A phenylalanine flanked by leucines and arginines marks the binding site on this target, a bacterial HTH MarR-type domain-containing protein. Every structure and outcome described here is computed, and none is measured.

Target sequence: MAVTKADYEGLAAFRKSLRKFLRYVEEAAREEKVTPQQHQALLAIHGQPGKDWASIMELVEYLQIKHHAVVGLVDRCQEQGLLNRRHHDEDRRVVEVRLTDEGRAVLERITSKSLHELRHMRELTKALEDVVG

Starting minibinder: SDKFSKKFLSKLRKYVEKLLKKFKNSNGSDNEEFKEMLLDLAEDLSQLGATLMASKKYKKLGKELIKIAKKIVKTVNN

Folding the sequences together gives this model.
Amino acid sequence: MAVTKADYEGLAAFRKSLRKFLRYVEEAAREEKVTPQQHQALLAIHGQPGKDWASIMELVEYLQIKHHAVVGLVDRCQEQGLLNRRHHDEDRRVVEVRLTDEGRAVLERITSKSLHELRHMRELTKALEDVVG
Amino acid sequence: SDKFSKKFLSKLRKYVEKLLKKFKNSNGSDNEEFKEMLLDLAEDLSQLGATLMASKKYKKLGKELIKIAKKIVKTVNN
């Protein structure tokens, strides 16, 4: 019942396949002139449960970087037309960080490029089959 | 369609359940390296899940991957 060497080897192999796909995602983002941190910010906003915006503090928690770095990151995304800021309807002291239409389109293109060949997803399934048996 | 998503998710759940069961049956202090590997897997699954959630086709799979990642973190930190 204890963890074996084969378990370590299998997990390492599966993770290698996962990370190969994630590197392809990073390359797709670069083709859209979006840095890895900018991409993560767009994903953080898009993935917010129950709403379509994030506060600066929610981005700090998601990205695990300093507040001023998040502000600078959001500023750069806004300069690229990917994000907007606006006041929250129910508490104007809260600033909502939102994807623009272009930000959503860029995010979808990055994702589409990442998944455009079915073999990337098949490779993940194959790697999983190898470790599950 | 979603046949790929169902197959991948079913196999992933079985694999993760196996790994977590083995982790729980081990002495926690004796498997700190395995704990770190499980936490690294959870981070990878979270990143994959977030990426897939931006896709109309794979949004549901992405949400499920994030749930699995959170389950890993909760289990290994208990």
């Amino acid at each position: 019942m204890a963890v074996t060497k084969a378990d370590y080897e299998g997990l390492a192999a599966f993770r290698k396949s996962l990370r190969k796909f994630l590197r392809y995602v990073e390359e797709a983002a670069r083709e859209e002139k979006v840095t890895p941190q900018q991409h993560q910010a767009l994903l953080a906003i898009h993935g917010q449960p129950g709403k379509d915006w994030a506060s600066i503090m929610e981005l700090v928690e998601y990205l695990q970087i300093k507040h001023h770095a998040v502000v600078g990151l959001v500023d750069r995304c806004q300069e690229q037309g990917l994000l907007n800021r606006r006041h929250h309807d129910e508490d104007r002291r809260v600033v909502e960080v939102r994807l623009t239409d272009e930000g959503r389109a860029v995010l979808e293109r990055i994702t589409s490029k990442s998944l455009h060949e079915l073999r990337h997803m098949r490779e993940l399934t194959k790697a999983l089959e190898d470790v599950v048996g | 369609s979603d046949k790929f998503s169902k197959k991948f998710l079913s196999k992933l759940r079985k694999y993760v359940e196996k790994l977590l069961k083995k982790f729980k049956n081990s002495n926690g202090s004796d498997n700190e390296e395995f704990k770190e590997m499980l936490l690294d897997l959870a981070e990878d699954l979270s990143q994959l899940g977030a990426t897939l959630m931006a896709s109309k086709k794979y949004k549901k799979l992405g949400k499920e991957l994030i749930k699995i990642a959170k389950k890993i973190v909760k289990t290994v930190n208990n």

That phenylalanine, target F14, forms a nonpolar surface with L11 and L128 beneath the binder's first helix. The second helix runs past target R15 and R19 toward L107 and L115. Each mutant is made from, and compared with, the best design so far, called the template.

The first mutant is F4I/F8L/F23I. Binder F4 rests on target M121, F8 lies against target L124, T125 and L128, and F23 grazes target V3. Given these mutations, the binder is predicted to bind no differently. I4 adds target L118 and R122, while L8 settles on target M121 and L124, so aliphatic side chains seem able to replace these rings.

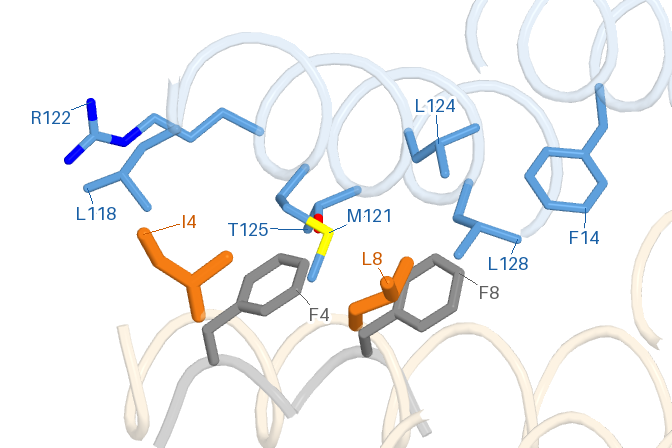
F8L and F4I near target M121 and L124, with old side chains gray, new ones orange and target residues blue. Throughout, dashed lines are the polar contacts of just the one model drawn; only those that persist from model to model count as bonds in the text.

In E33K/D44E, the original E33 touches target Y8, and D44 forms salt bridges with target R15 and R19. Introduce the pair and the prediction is no shift in binding. Lysine still meets the tyrosine and glutamate keeps both bridges, which may explain the tolerance.

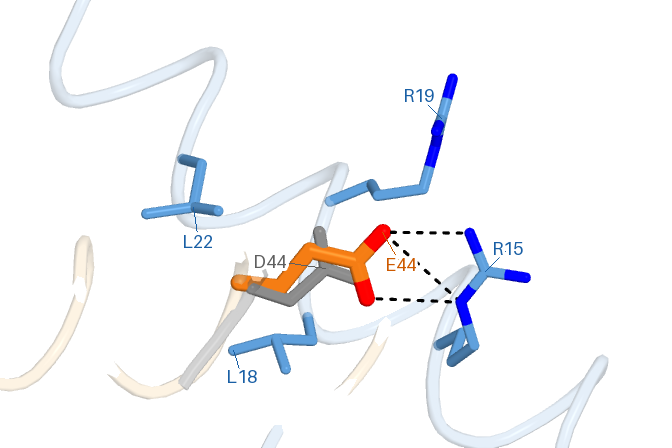
D44E beside target R15 and R19.

K11R/Y15F alters a lysine lying on target L128 and E129, and a tyrosine that hydrogen-bonds to the backbone of target L11 amid nonpolar residues. For this mutant, modelled binding persists unchanged. The arginine pairs with target E129, and the phenylalanine keeps the ring's packing without the hydrogen bond, which appears dispensable here.

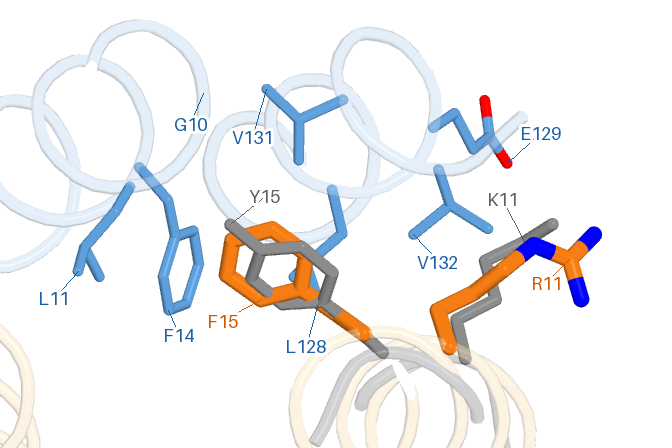
Y15F and K11R with target L11, F14 and E129.

In L12E/S26G/A54I, binder L12 starts against target F14 and L128, S26 bonds to the backbone of target V3, and A54 meets target L107 and T111. Predicted binding stays where it was. E12 keeps the same neighbors, G26 loses the bond, and I54 additionally reaches target L43, H46 and E108. Gains and losses may cancel.

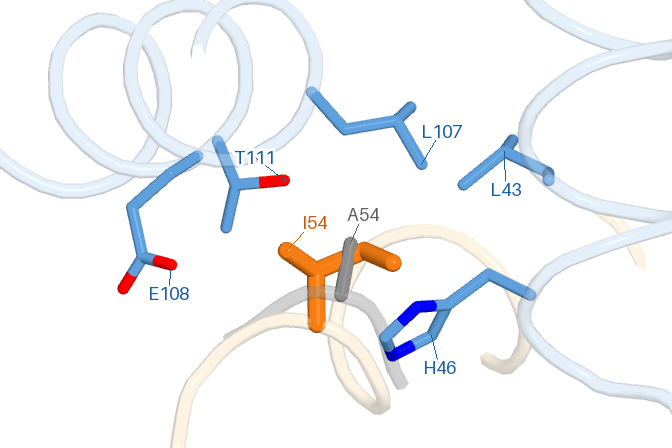
A54I among target L43, H46, L107 and T111.

K11L/Y15M/F34L changes binder K11 and Y15, both on target L128, along with F34, which covers target V3, D7, Y8 and L11. The computed effect is neutral. The leucine at binder position 11 adds target V132, perhaps offsetting the reduced reach of M15 and L34.

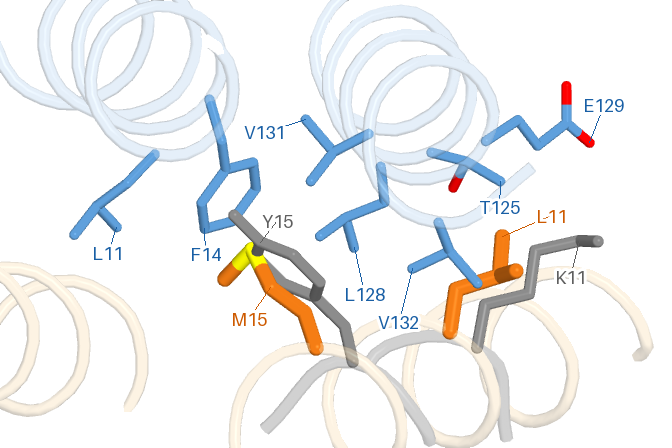
Y15M and K11L near target F14, L128 and V132.

F23V/M53S replaces residues that only skim the target, F23 at target V3 and M53 at target H46 and G47. With these mutations, the binder is expected to bind much as before. V23 has no lasting contact and S53 just brushes the histidine, so there was probably little to lose.

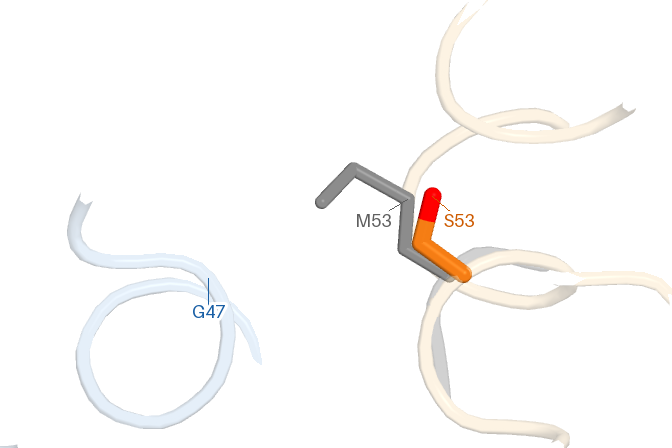
M53S near target G47.

N25D/D44E changes N25, which grazes target M1, and the aspartate bridging target R15 and R19. Make both changes and no shift in binding is expected. D25 hydrogen-bonds to the backbone of target M1, while E44 bridges only to target R15, plausibly an even trade.

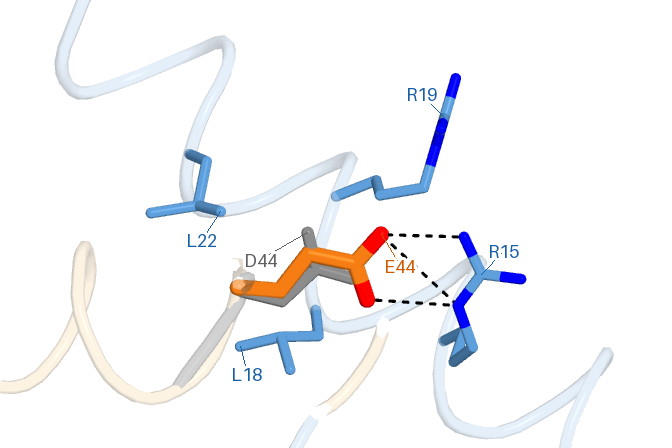
D44E with target R15, L18, R19 and L22.

Y15I/F23L removes the tyrosine spanning target L11, F14 and L128, and the ring that skims target V3. Computed binding holds steady. I15 makes no stable contact and L23 remains marginal, so the contacts do not explain why shedding the tyrosine's packing costs so little.

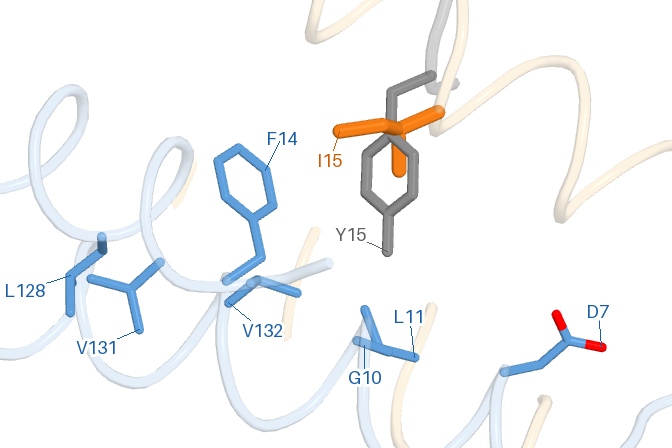
Y15I facing target L11, F14 and L128.

F8Y/Y15D/A50M changes two rings that touch target L128 and an alanine on target L43. Here modelled binding gets worse. The new tyrosine retains only target L128, D15 finds no steady partner, and M50 stays on target L43. Since isoleucine at binder position 15 also loses its contacts without penalty, likelier causes are a charge beside a nonpolar surface or the added hydroxyl at position 8.

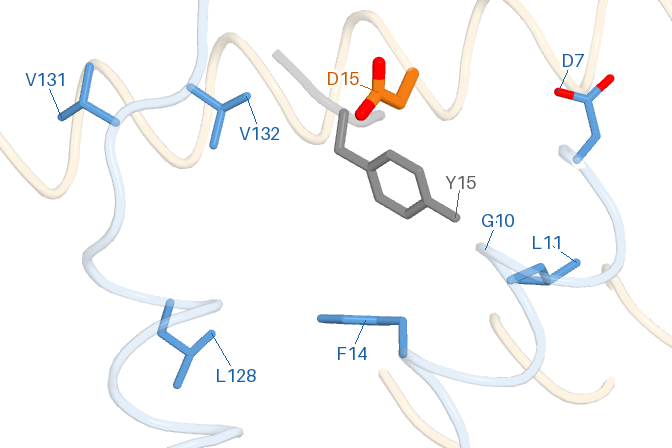
Y15D facing target L11, F14 and V131.

In F4W/L19Y, the original F4 touches target M121 and L19 touches target L11. The predicted effect is favorable, and this mutant becomes the template. W4 adds target L118, while Y19 spreads across target D7, G10, L11 and V131. Larger rings plausibly cover more surface toward both ends of the first helix, though neither can be credited alone.

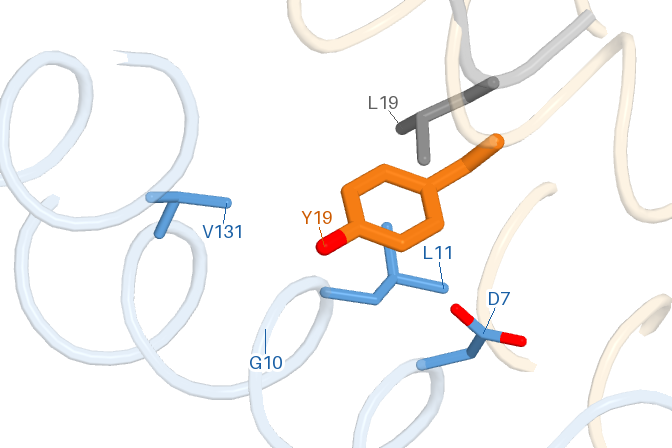
L19Y with target D7, G10, L11 and V131.

Y15F/K18R/A54G alters the tyrosine bonded to target L11, a lysine now grazing target V131 and V132, and the alanine on target L107 and T111. So changed, the binder is predicted to bind worse. F15 keeps the ring's packing and R18 stays peripheral, but G54 scarcely reaches the target. With Y15F tolerated earlier, suspicion falls on glycine, which removes a methyl group and tends to destabilize helices.

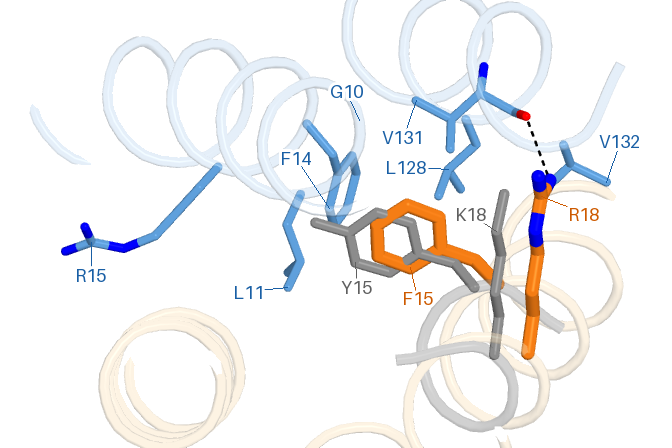
Y15F and K18R near target L11, V131 and V132.

D30K/E33K reverses two charges, at D30, which has no regular partner, and at E33, which leans on target Y8. Introduce both and the computed result is a decline in binding. The lysines' own contacts match those of the acids and offer no explanation. E33K was tolerated before, so D30K or the combined charge shift may be responsible.

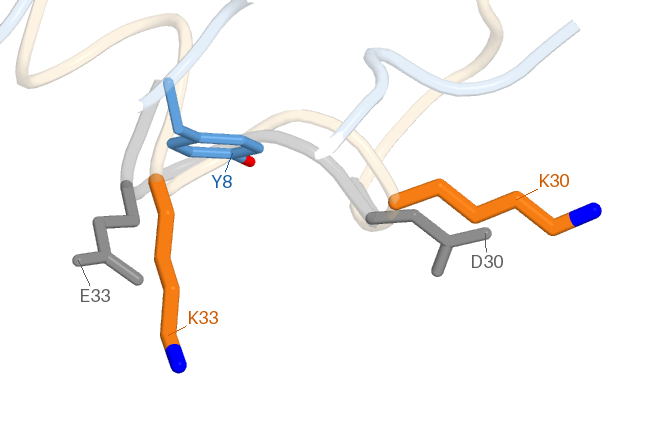
E33K and D30K near target Y8.

In D40E/L45A/L52R, the original residues touch target R15, L18 and L115, respectively. Modelled binding deteriorates sharply. E40 forms a salt bridge with target R15 and R52 forms one with target E117, but A45 nearly loses its leucine partner and R52 leaves target L115. The ion pairs apparently cannot repay the lost hydrophobic packing.

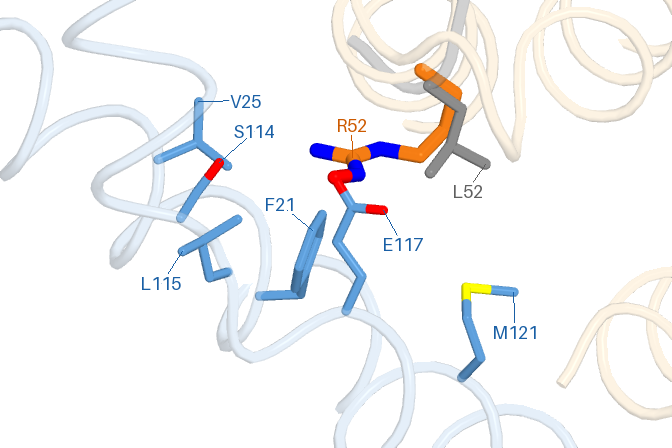
L52R near target L115 and E117.

K7R/Y15W/D44S changes the lysine paired with target E129, the tyrosine bonded to target L11, and the aspartate between target R15 and R19. Predicted binding gets worse. R7 keeps its salt bridge and W15 packs as tyrosine did, without the hydrogen bond, but S44 touches only target L18. Loss of the acid is a likely cause, since glutamate is tolerated there.

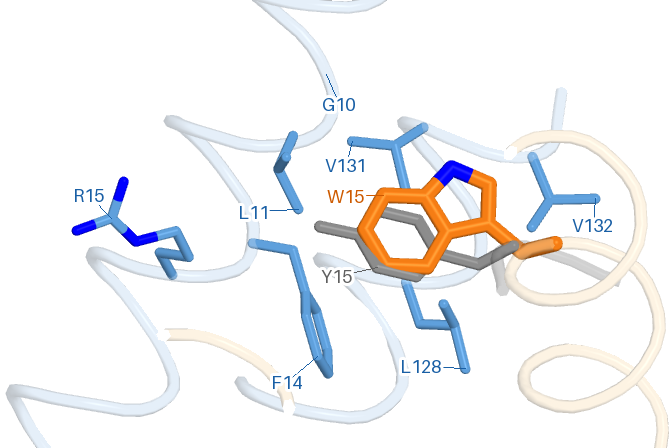
Y15W among target L11, F14 and L128.

In K11M/T51I/Y58E, binder K11 lies along target L128, E129 and V132 and bonds to the backbone of G133, while T51 meets target V25 and Y58 meets target L115. The modelled effect is favorable, and all three mutations join the template. Each new residue keeps its predecessor's packing partners; the backbone bond goes, and E58 gains a salt bridge with target R119. That bridge and a better nonpolar match at binder positions 11 and 51 may all contribute.

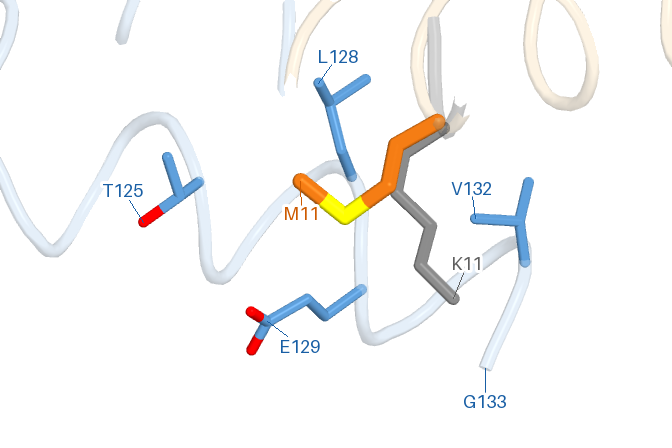
K11M along target L128, E129 and V132.

L41F/L52I/A54N alters a leucine on target F14, another now only skimming target L115 and L118, and the alanine on target L107 and T111. Given these mutations, the binder is expected to bind far worse. F41 and I52 gain contacts, but N54 moves to target L43 and H46, and the first helix loses contacts with target L128 and V132. The new ring may crowd that helix, or the polar amide may suit the alanine's niche poorly.

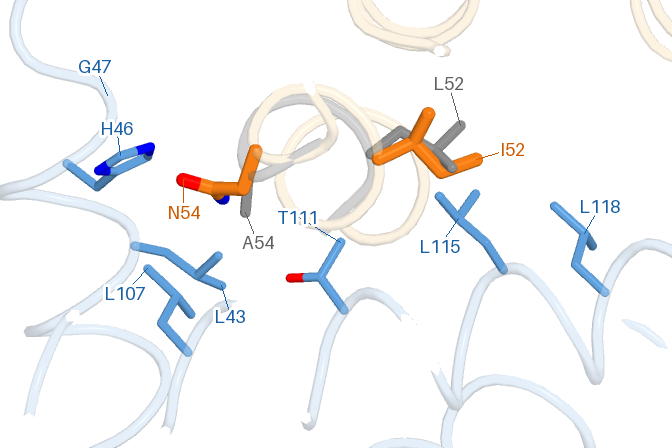
A54N and L52I with target L43, H46, L107 and L115.

Y15M/K18M/F34L replaces two rings that pack against target L11 and a lysine resting on target V131. Introduce these and the forecast is no shift in binding. M15 retains target F14, L128 and V131, while M18 and L34 make only glancing contact. Binder Y19 gains hydrogen bonds to the target backbone at D7 and L11, possibly compensating.

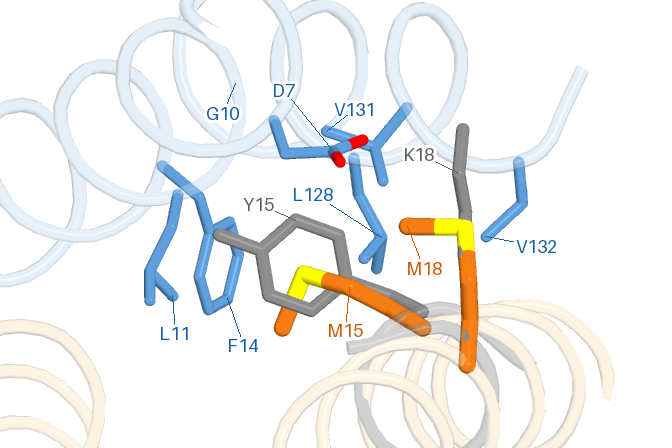
Y15M and K18M near target F14, L128 and V131.

In S26V/L48F, binder S26 hovers by target M1 and V3, and L48 sits among target L18, F21 and L118. For this mutant, predicted binding deteriorates. V26 meets target A2 and F48 adds target L124, yet the first helix loses contacts with target R119, V131 and V132. The ring may be too bulky, or valine may constrain the loop.

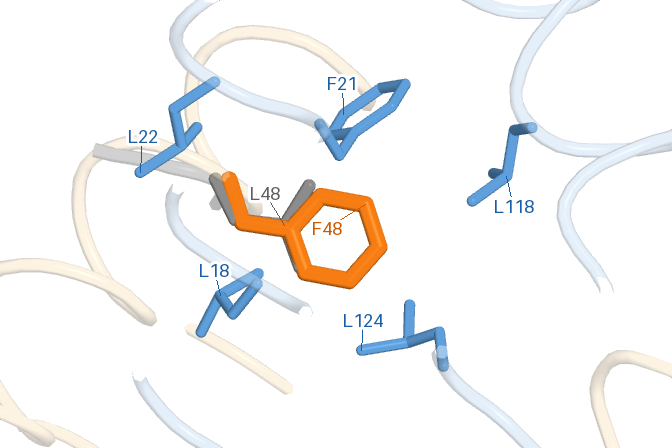
L48F among target L18, F21, L118 and L124.

The best design overall carries F4W/L19Y and K11M/T51I/Y58E. It is predicted to bind better than the starting design, with a confidently modelled interface.

Final sequence: SDKWSKKFLSMLRKYVEKYLKKFKNSNGSDNEEFKEMLLDLAEDLSQLGAILMASKKEKKLGKELIKIAKKIVKTVNN

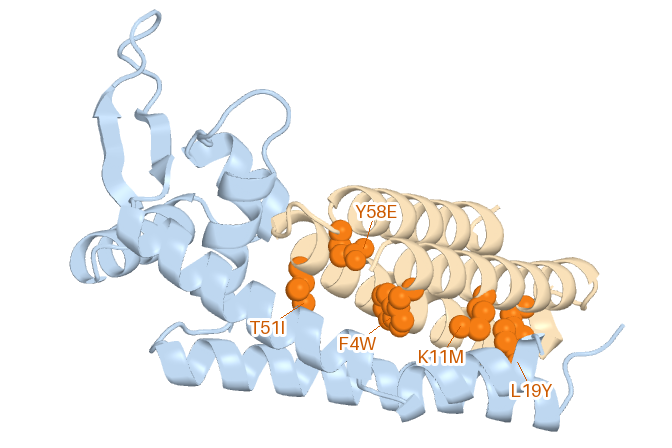
The final complex, with the target pale blue, the binder pale orange and side chains that differ from the start as orange spheres.

The predictions favor a first helix with a broad nonpolar face, in which binder positions 8, 11, 12 and 15 cover the surface around target F14 and L128, with large aromatics at 4 and 19. Position 15 accepts several uncharged side chains. On the second helix, they favor an acid at 44 facing target R15 and R19, leucines at 41, 45, 48 and 52, and alanine or isoleucine at 54. Methionine at 11, isoleucine at 51 and a glutamate at 58 facing target R119 are favored as a set.

Because the mutations come in groups, the cautions are inferences. The predictions argue against aspartate at binder position 15, lysines at both 30 and 33, an uncharged residue at 44, rings at 41 or 48, and glycine or asparagine at 54. They also discourage trading the hydrophobic packing at 45 and 52 for extra salt bridges.